The target was a leucine-rich repeat protein from Cyanophyceae, the cyanobacteria; the chain used may be a single domain of it.

Target sequence: MKLSLVATTIFTLTLGFYTPKVTAAPIKTPKTFKEWCQQKASLSKETRRTVEALLNVAKTRNCSQANQTLTKLTSLDLGENEISDIKPLSNLTNLTTLYLRENQISDIKPLSNLTKLTSLDLWENQISDIKPLSNLTKLTSLYLGGNKISDIKPLSNLTNLTFLDLEGNQISDIKPLSNLTNLTTLYLRENKISDIKPLSNLTNLTFLDLSGNQISDIKPLSNLTNLTSLDLAKNPLIVKQCPLKPESICKF

The site lay across a row of strands, where the target's aromatic Tyr143, Phe163, Tyr187 and Phe207 mingled with Asp121, Asp165, Asp209 and Asp231. The adjoining loops supplied Trp123 and many charged groups, including Arg101, Glu102, Glu124, Glu167, Arg189 and Glu190. The binder was an 87-residue helical miniprotein that met this surface mainly with its first helix.

Starting binder: MTILERQMFTAHIRWLKRTIKRAEAAADPEAAKEIYEEGSKAIKSIQESHDTTPMEDLVEKVTDDPELLKNLEDALESEEEFLEKLK

Folding the sequences together gives this model.
Amino acid sequence: MKLSLVATTIFTLTLGFYTPKVTAAPIKTPKTFKEWCQQKASLSKETRRTVEALLNVAKTRNCSQANQTLTKLTSLDLGENEISDIKPLSNLTNLTTLYLRENQISDIKPLSNLTKLTSLDLWENQISDIKPLSNLTKLTSLYLGGNKISDIKPLSNLTNLTFLDLEGNQISDIKPLSNLTNLTTLYLRENKISDIKPLSNLTNLTFLDLSGNQISDIKPLSNLTNLTSLDLAKNPLIVKQCPLKPESICKF
Amino acid sequence: MTILERQMFTAHIRWLKRTIKRAEAAADPEAAKEIYEEGSKAIKSIQESHDTTPMEDLVEKVTDDPELLKNLEDALESEEEFLEKLK
Repeated sequence: MKLSLVATTIFTLTLGFYTPKVTAAPIKTPKTFKEWCQQKASLSKETRRTVEALLNVAKTRNCSQANQTLTKLTSLDLGENEISDIKPLSNLTNLTTLYLRENQISDIKPLSNLTKLTSLDLWENQISDIKPLSNLTKLTSLYLGGNKISDIKPLSNLTNLTFLDLEGNQISDIKPLSNLTNLTTLYLRENKISDIKPLSNLTNLTFLDLSGNQISDIKPLSNLTNLTSLDLAKNPLIVKQCPLKPESICKF
Repeated sequence: MTILERQMFTAHIRWLKRTIKRAEAAADPEAAKEIYEEGSKAIKSIQESHDTTPMEDLVEKVTDDPELLKNLEDALESEEEFLEKLK
């Protein structure tokens, strides 16, 4: 409470007509589920909804007991709970599997320290910024379908991914996928993709869905000889000829 | 059931659910029918590649996974309701 506080007080008093501004002490941001739970009555409706869902999972109304139960969990399912605020999840760092499908989530910064995650389900939310996922390098399964994503650069280092769902987003640049060579299943349908050269080295792919994009040239797929299913429907293809054999793996 | 098989079935079931939602939001019944028919092809393609009856094969693989079975049943119920509205 040094010179800056004194300067503020002096400045306001020299105006002569100012009633002292009452500044509330900074409200300490909760760091643990216990702290979120203890503040439940003062939380926003959105944050309180998440705290209540977690108390239901813990099967207790006691904040300390719930925190002890929740922090030991390796798997958590909060799908279809009308959740939008996931800050109360941020200290559940033992999770390896997290289901958040079919909620109203847009801010996923609270997930950035859940570095033990191997399976993350964010299907059908309202997410656009996925930078918080960039350090979740243990992920093998990631569901991001039905969101508002356009920038997938944060995925470029998730080299353990074997399954990736990006359907129904706003993606055009897929260069970030070019090093994800462990992918076996990739859903990219209903995006804005035209250049698929980044996929040419993903030779472990067995299932690839590119339907409903802006693709004209499918020659980059000619080396993906492990594919058993390739969906190319609803693209402005120059030539509707399967680049692979048997032709029955292609859907136009 | 393997982890990869579960992931693939989950994604296809969700694709059907999303397809039905998009078709229900369409401007007219012909647009709805087109969206539904195109979106449902992935499930059909899997069924054809396994050379078995489609529903029996899916049910057999998911019978030991209650969450996956519920998701499948919910999707099929939604599909049935949607198709009934198109009549």

All structures and changes in binding described here were computed from predicted interfaces, and none was measured. Each step was made on the running best and compared with it.

The first step, W15R, was predicted to be detrimental to binding. Trp15, in the binder's first helix, had rested against the target's Arg189. The replacement exchanged a broad ring for a flexible cation beside another cation, which may have been costly in this setting, but no reliable pose emerged to confirm it. The starting design was retained.

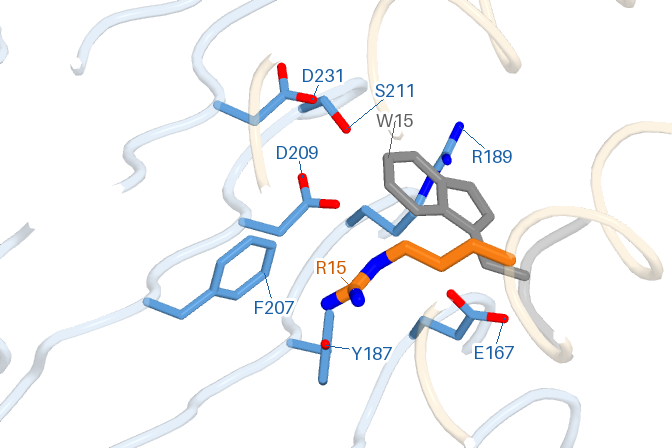
W15R near the target's Glu167, Arg189 and Asp209, with the old side chain gray, the new one orange and target residues blue. Each close-up shows one of several predicted models, with close polar atoms joined by dashes; the description keeps to bonds found in a majority of the models.

T10I likely disfavored complex formation and was set aside. Thr10, in the same binder helix, had only grazed the target's Tyr143. Isoleucine removed a hydroxyl and added bulk, but the variant could not be placed with confidence, and so faint a contact did not explain the loss.

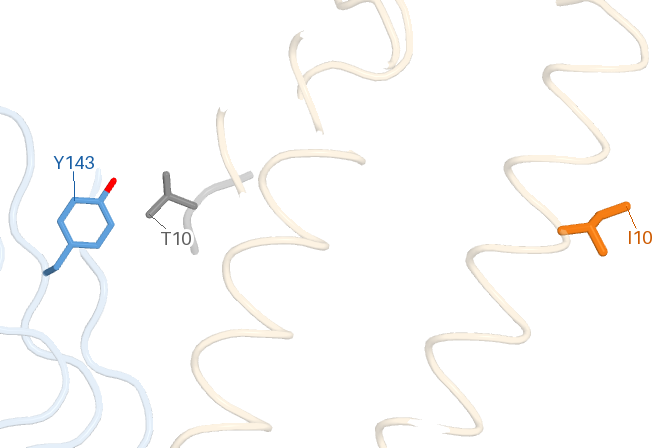
T10I beside the target's Tyr143.

With R22D and G39Q, predicted binding went down. The binder's Arg22 had formed a salt bridge with the target's Glu190, while Gly39, in the second helix, had no lasting contact. Aspartate would turn that attraction into repulsion, a plausible cause, although the pose was uncertain and the replacements were not separated. Neither was kept.

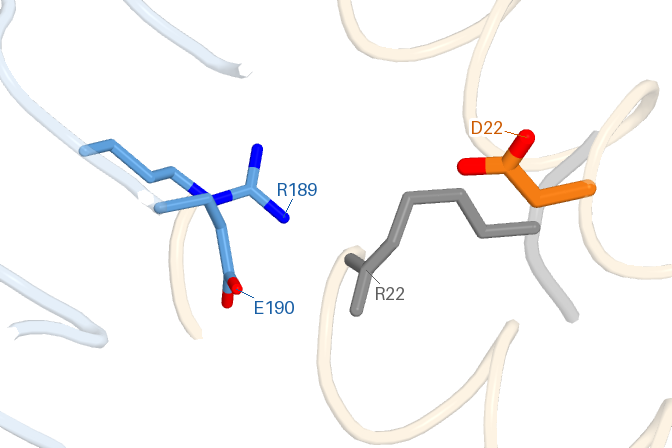
R22D with the target's Arg189 and Glu190.

In the Q7L and S49T variant, predicted recognition of the target improved over the running best. The binder's Gln7 had hydrogen-bonded to the target's Ser141 and lain against Phe163. Leucine packed against both and also Tyr143, to which it made a backbone hydrogen bond. In the binder's second helix, Thr49 reached the target's Phe207, where serine had made no steady contact. Either gain in nonpolar packing could have suited these aromatic strands, and both replacements were carried forward.

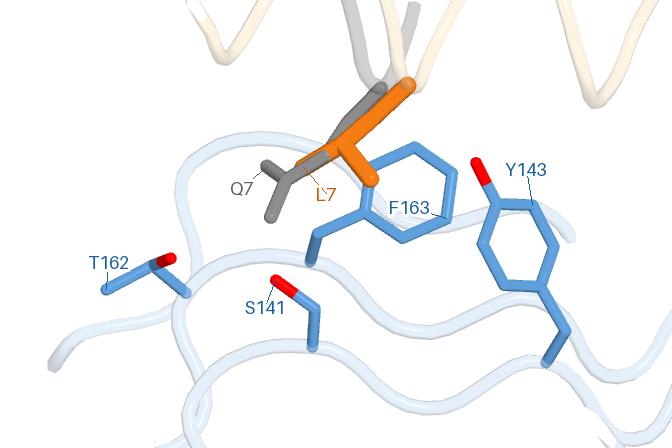
Q7L among the target's Ser141, Tyr143 and Phe163.

Following T49G and K70E, computed affinity decreased sharply, and the pair was dropped. Glycine removed the binder side chain that had just reached the target's Phe207, and it also tends to loosen helices. The binder's Lys70, in the fourth helix, had no regular partner. Position 49 was thus the likelier cause, though no dependable pose was obtained.

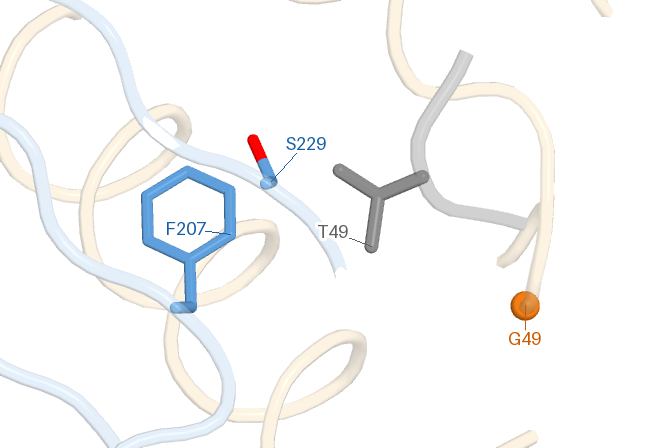
T49G near the target's Phe207 and Ser229.

The combination L7F, R14K, K21L and K41F was strongly detrimental to modelled binding and was discarded. The binder's Arg14 had paired with the target's Asp121 and packed against Trp123 and the like-charged Arg101. Lysine kept the charge but lacked the flat guanidinium group, while phenylalanine may have crowded the space Leu7 filled. The binder's Lys21 had only brushed the target's Glu102, and Lys41 had no stable contact. Without a credible pose, the loss could not be apportioned.

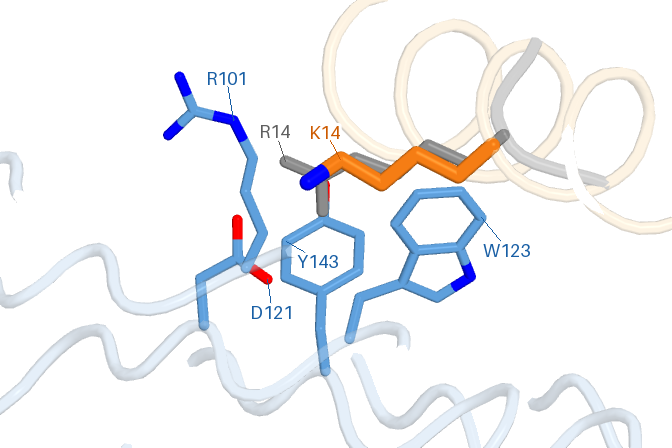
R14K with the target's Arg101, Asp121, Trp123 and Tyr143.

R14Y with S45A likely disfavored complex formation by a wide margin. Tyrosine gave up the binder's salt bridge to the target's Asp121, and alanine removed a second-helix hydroxyl that had scarcely reached the target's Ser229 and Lys251. The pose was too uncertain to show what the new ring did, and both replacements were left behind.

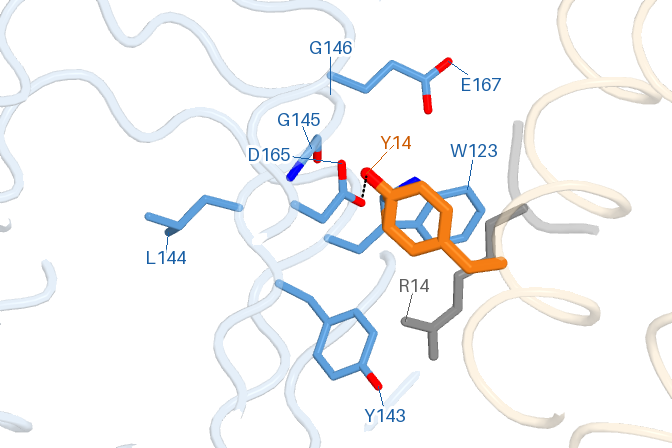
R14Y with the target's Trp123, Tyr143, Asp165 and Glu167.

On introducing E38Q and E48D, predicted binding fell steeply, so the running best stood. Glu38, in the binder's second helix, had formed a salt bridge with the target's Lys234, which neutral glutamine could not preserve. The binder's Glu48 had been only marginally in touch with the target's Lys251. The lost ion pair may have mattered at this stage, but no trustworthy pose supported that inference.

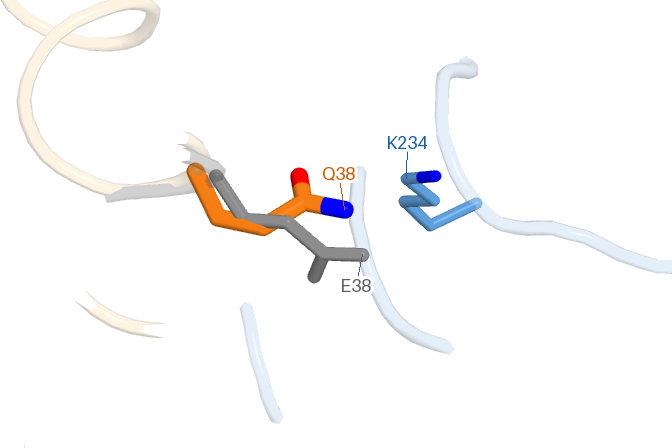
E38Q beside the target's Lys234.

In the variant carrying L4G, A11P, R14K and R18D, modelled recognition was far poorer than in the running best. The binder's Ala11 had sat against the target's Tyr187, and Leu4 had skimmed Phe163; proline and glycine there could destabilize the first helix. The binder's Arg18 had bonded to the target's Glu124 and the backbone of Gly168, so aspartate set acid against acid. Position 14 again lost its guanidinium. Any of these could explain the loss, no pose was convincing, and none was kept.

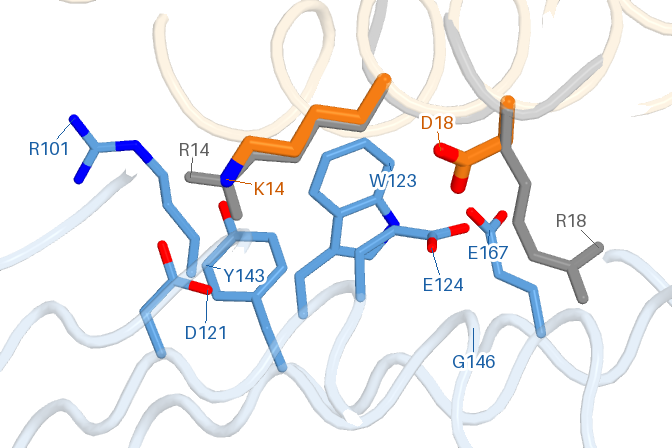
R18D and R14K with the target's Asp121, Trp123, Glu124 and Glu167.

After R14Y, W15R, H50K and L58F, predicted affinity increased, and all four were adopted. The binder's Tyr14 hydrogen-bonded to the target's Asp121 and packed against Arg101, Trp123 and Tyr143, without the former clash of charge with Arg101. The binder's Arg15 remained beside the target's Arg189 but formed salt bridges with Glu167 and Asp209, which probably offset the repulsion. Elsewhere, the binder's Arg18 lost its bridge to the target's Glu124. Lys50, in a binder loop, and Phe58, in its third helix, made no sustained contact.

R14Y and W15R had each appeared in a losing variant, so their value apparently depended on context. One reading was that together they moved a positive charge from the neighborhood of the target's Arg101 to a better-compensated site, although no variant isolated the pair.

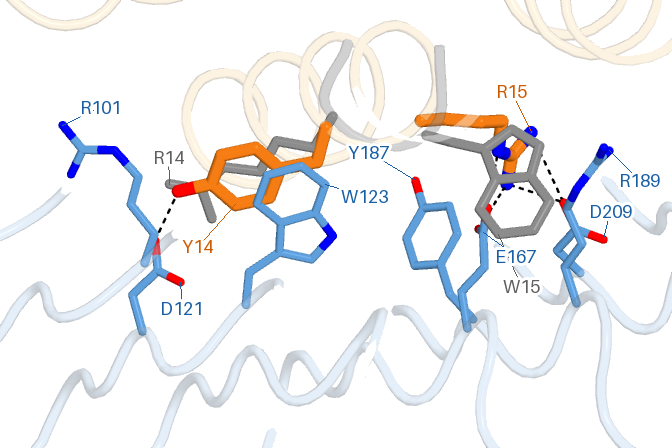
R14Y and W15R with the target's Arg101, Asp121, Trp123, Glu167, Arg189 and Asp209.

For predicted binding, M8R, Y14H, T19E and T49G were together highly detrimental and were rejected. Arginine put a charge where the binder's Met8 had covered the target's Phe207, and histidine was probably too short to reproduce the tyrosine's bond to the target's Asp121. The binder's Thr49, by then against the target's Lys251, lost its side chain, while Thr19 had had no steady partner. The variant's placement was unreliable, leaving the cause open.

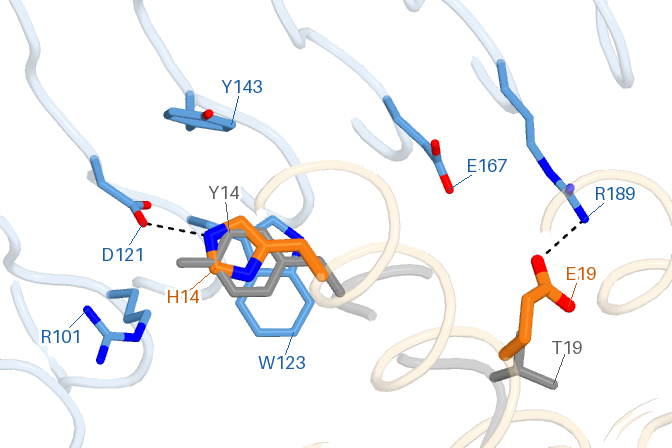
Y14H and T19E with the target's Asp121, Trp123, Tyr143 and Arg189.

A11V, A42G, T49V and D74E likely disfavored complex formation, despite some added contacts, and were not retained. The binder's Val11 reached beyond the target's Tyr187 to Tyr143, Phe163 and Asp165, while Gly42 and Val49 lost touch with the target. Glu74, in the binder's fourth helix, paired with the target's Arg101 but lay near Glu80 and Glu102. Crowding at position 11, a loosened second helix or acidic repulsion may have outweighed the gains.

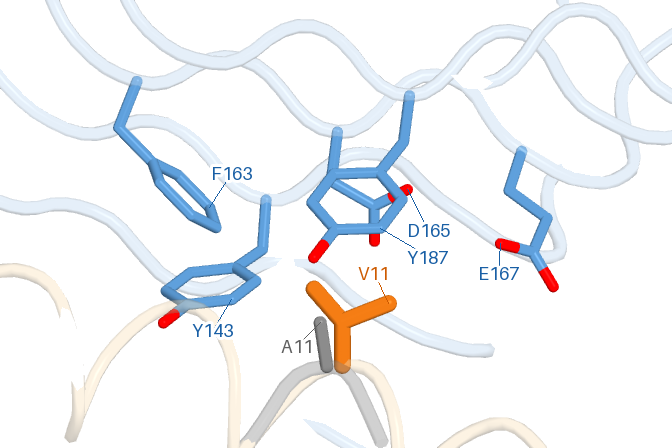
A11V among the target's Tyr143, Phe163, Asp165 and Tyr187.

With E24M alone, predicted binding went up, and the variant became the running best. Neither side chain at this position in the binder's first helix touched the target consistently. Elsewhere, the binder's Arg18 gained packing against the target's Trp123, Lys21 paired with Glu102, and the binder's Asp74 moved away from Glu80 to take over the target's Lys234 from the binder's Glu38. The benefit was presumably indirect, perhaps from shedding a negative charge on a helix facing acidic loops.

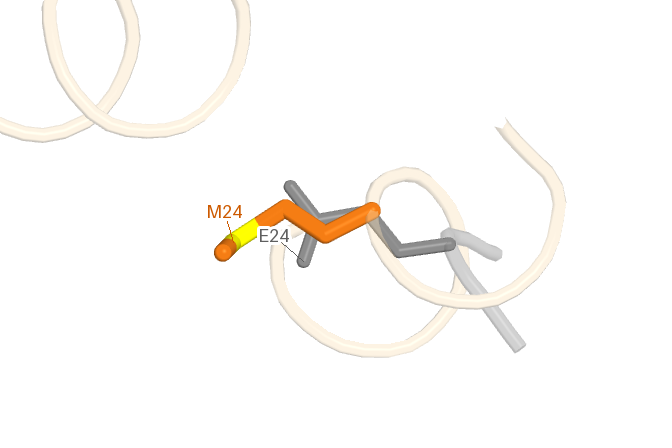
E24M, with no target residue close enough to be drawn.

In the K17E, R18E, R22L and K85L variant, computed recognition was much poorer than in the running best, which was kept. The binder's Lys17 had paired with the target's Glu80 and Glu102, Arg18 with Glu124 and Glu190, and Arg22 with Glu190. Its Lys85 had been peripheral. No well-defined pose remained, but reversing or removing the charges facing these acidic loops was the probable cause.

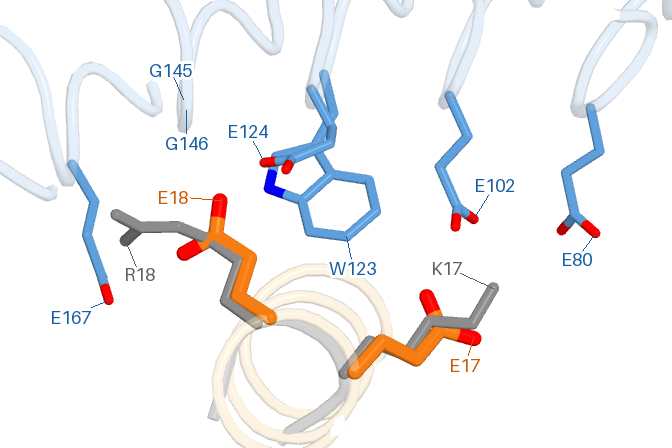
R18E and K17E with the target's Glu80, Glu102, Trp123 and Glu124.

Following M8N, T10V, H12L and K17N, expected affinity decreased greatly, and the set was abandoned. The binder's Met8 had packed against the target's Thr185 and Phe207, Thr10 against Tyr143, and His12 against Tyr187, with a hydrogen bond. Asparagine offered less nonpolar surface at position 8 and no charge at 17, while valine and leucine lacked polar side-chain groups. With the pose unresolved, no single loss could be blamed.

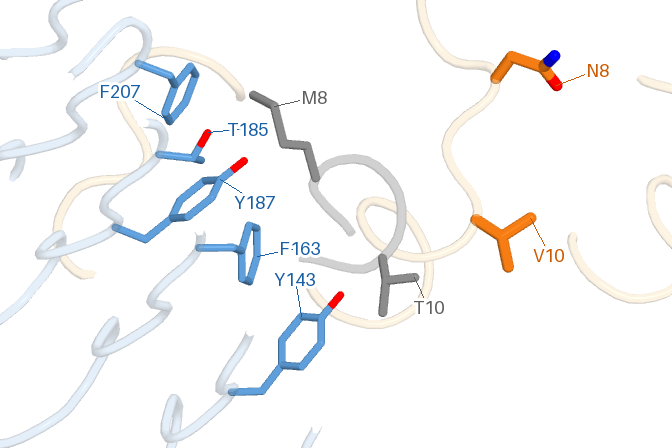
M8N and T10V with the target's Tyr143, Thr185 and Phe207.

M8F, Y14L, K17R and E77Y proved severely detrimental to modelled binding and were not carried forward. Leucine at binder position 14 could not hydrogen-bond to the target's Asp121, and a rigid ring at position 8 may have fitted Phe207 less well than methionine. Position 17 kept its charge, and the binder's Glu77 had hardly touched the target's Lys251. These explanations remained tentative, since no secure pose was found.

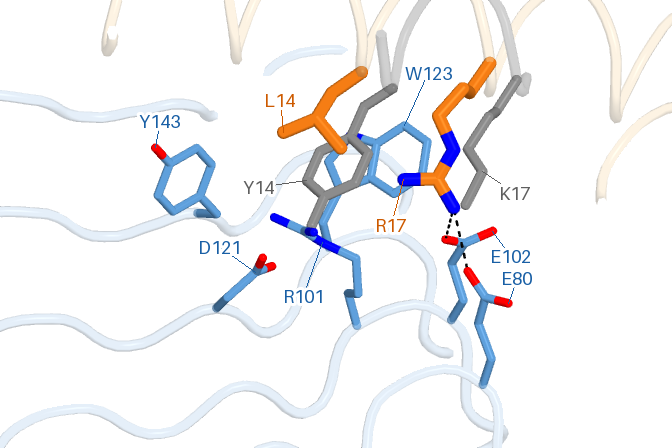
Y14L and K17R with the target's Glu80, Glu102, Asp121 and Trp123.

L7M with N71D likely disfavored complex formation heavily, and both were discarded. The binder shifted, its Met7 keeping the target's Phe163 but losing Ser141 and Tyr143. Asp71, in the binder's fourth helix, paired with the target's Arg101 while approaching Glu80. The binder's His12 left the target's Tyr187, and Met8 left Thr185. New contacts at the margins apparently did not repay these losses on the strands.

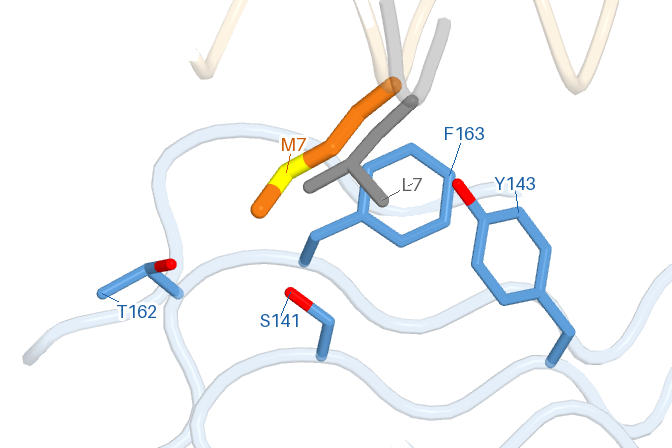
L7M with the target's Ser141, Tyr143 and Phe163.

With T19E and S78D, predicted binding rose, and both were kept. Neither binder position had previously held a steady contact. Asp78, in the fourth helix, formed salt bridges with the target's Arg189 and Lys251, despite the nearby Asp231, whereas Glu19 merely approached the like-charged Glu190. The contacts pointed to S78D as the source of the gain, though it was not tried alone.

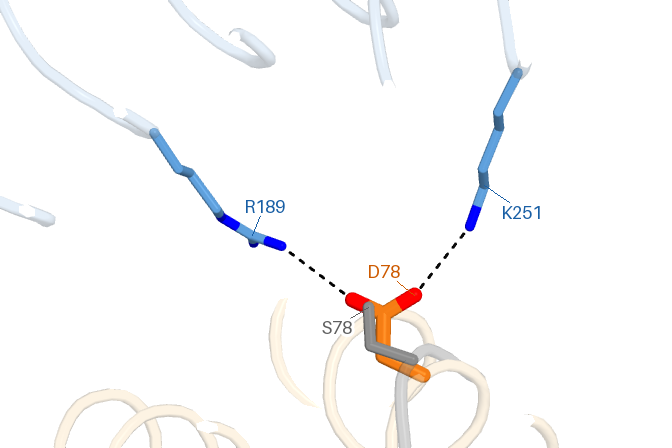
S78D with the target's Arg189 and Lys251.

That variant was the best overall, with a confidently modelled interface and far better predicted binding than the start. It carried Q7L, R14Y, W15R, T19E, E24M, S49T, H50K, L58F and S78D.

Final binder: MTILERLMFTAHIYRLKREIKRAMAAADPEAAKEIYEEGSKAIKSIQETKDTTPMEDFVEKVTDDPELLKNLEDALEDEEEFLEKLK

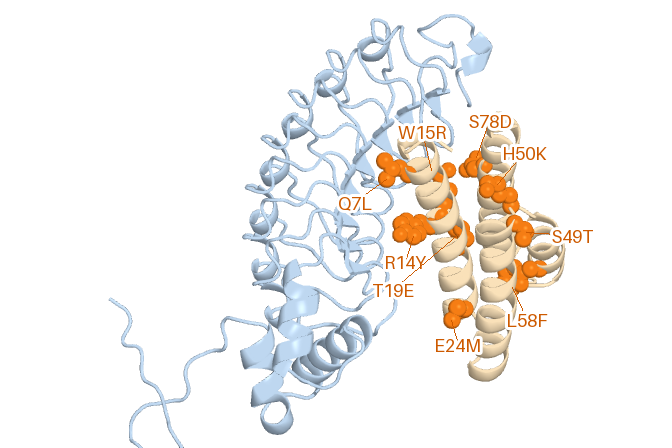
The whole final complex, with the target pale blue, the binder pale orange and side chains that differ from the start as orange spheres.

The predictions favored a first helix laid closely along the target's aromatic strands. On the binder, this meant leucine at 7 against the target's Tyr143 and Phe163, methionine at 8 against Phe207, threonine at 10 by Tyr143, and a small alanine at 11 and hydrogen-bonding histidine at 12 against Tyr187. Tyrosine at binder position 14, bonding to the target's Asp121, was favored in company with arginine at 15, bridging Glu167 and Asp209.

Around this center, the predictions favored complementary charge: basic binder residues at 17, 18, 21 and 22 for the target's loop glutamates, and aspartates at 74 and 78 for its Lys234, Arg189 and Lys251. Methionine was preferred to glutamate at binder position 24. Variants that stripped or reversed the basic row, put glycine or proline into the helices, or substituted the binder's Leu7, Met8, Thr10 or Tyr14 fared worse in the models, although most of that evidence came from combined replacements.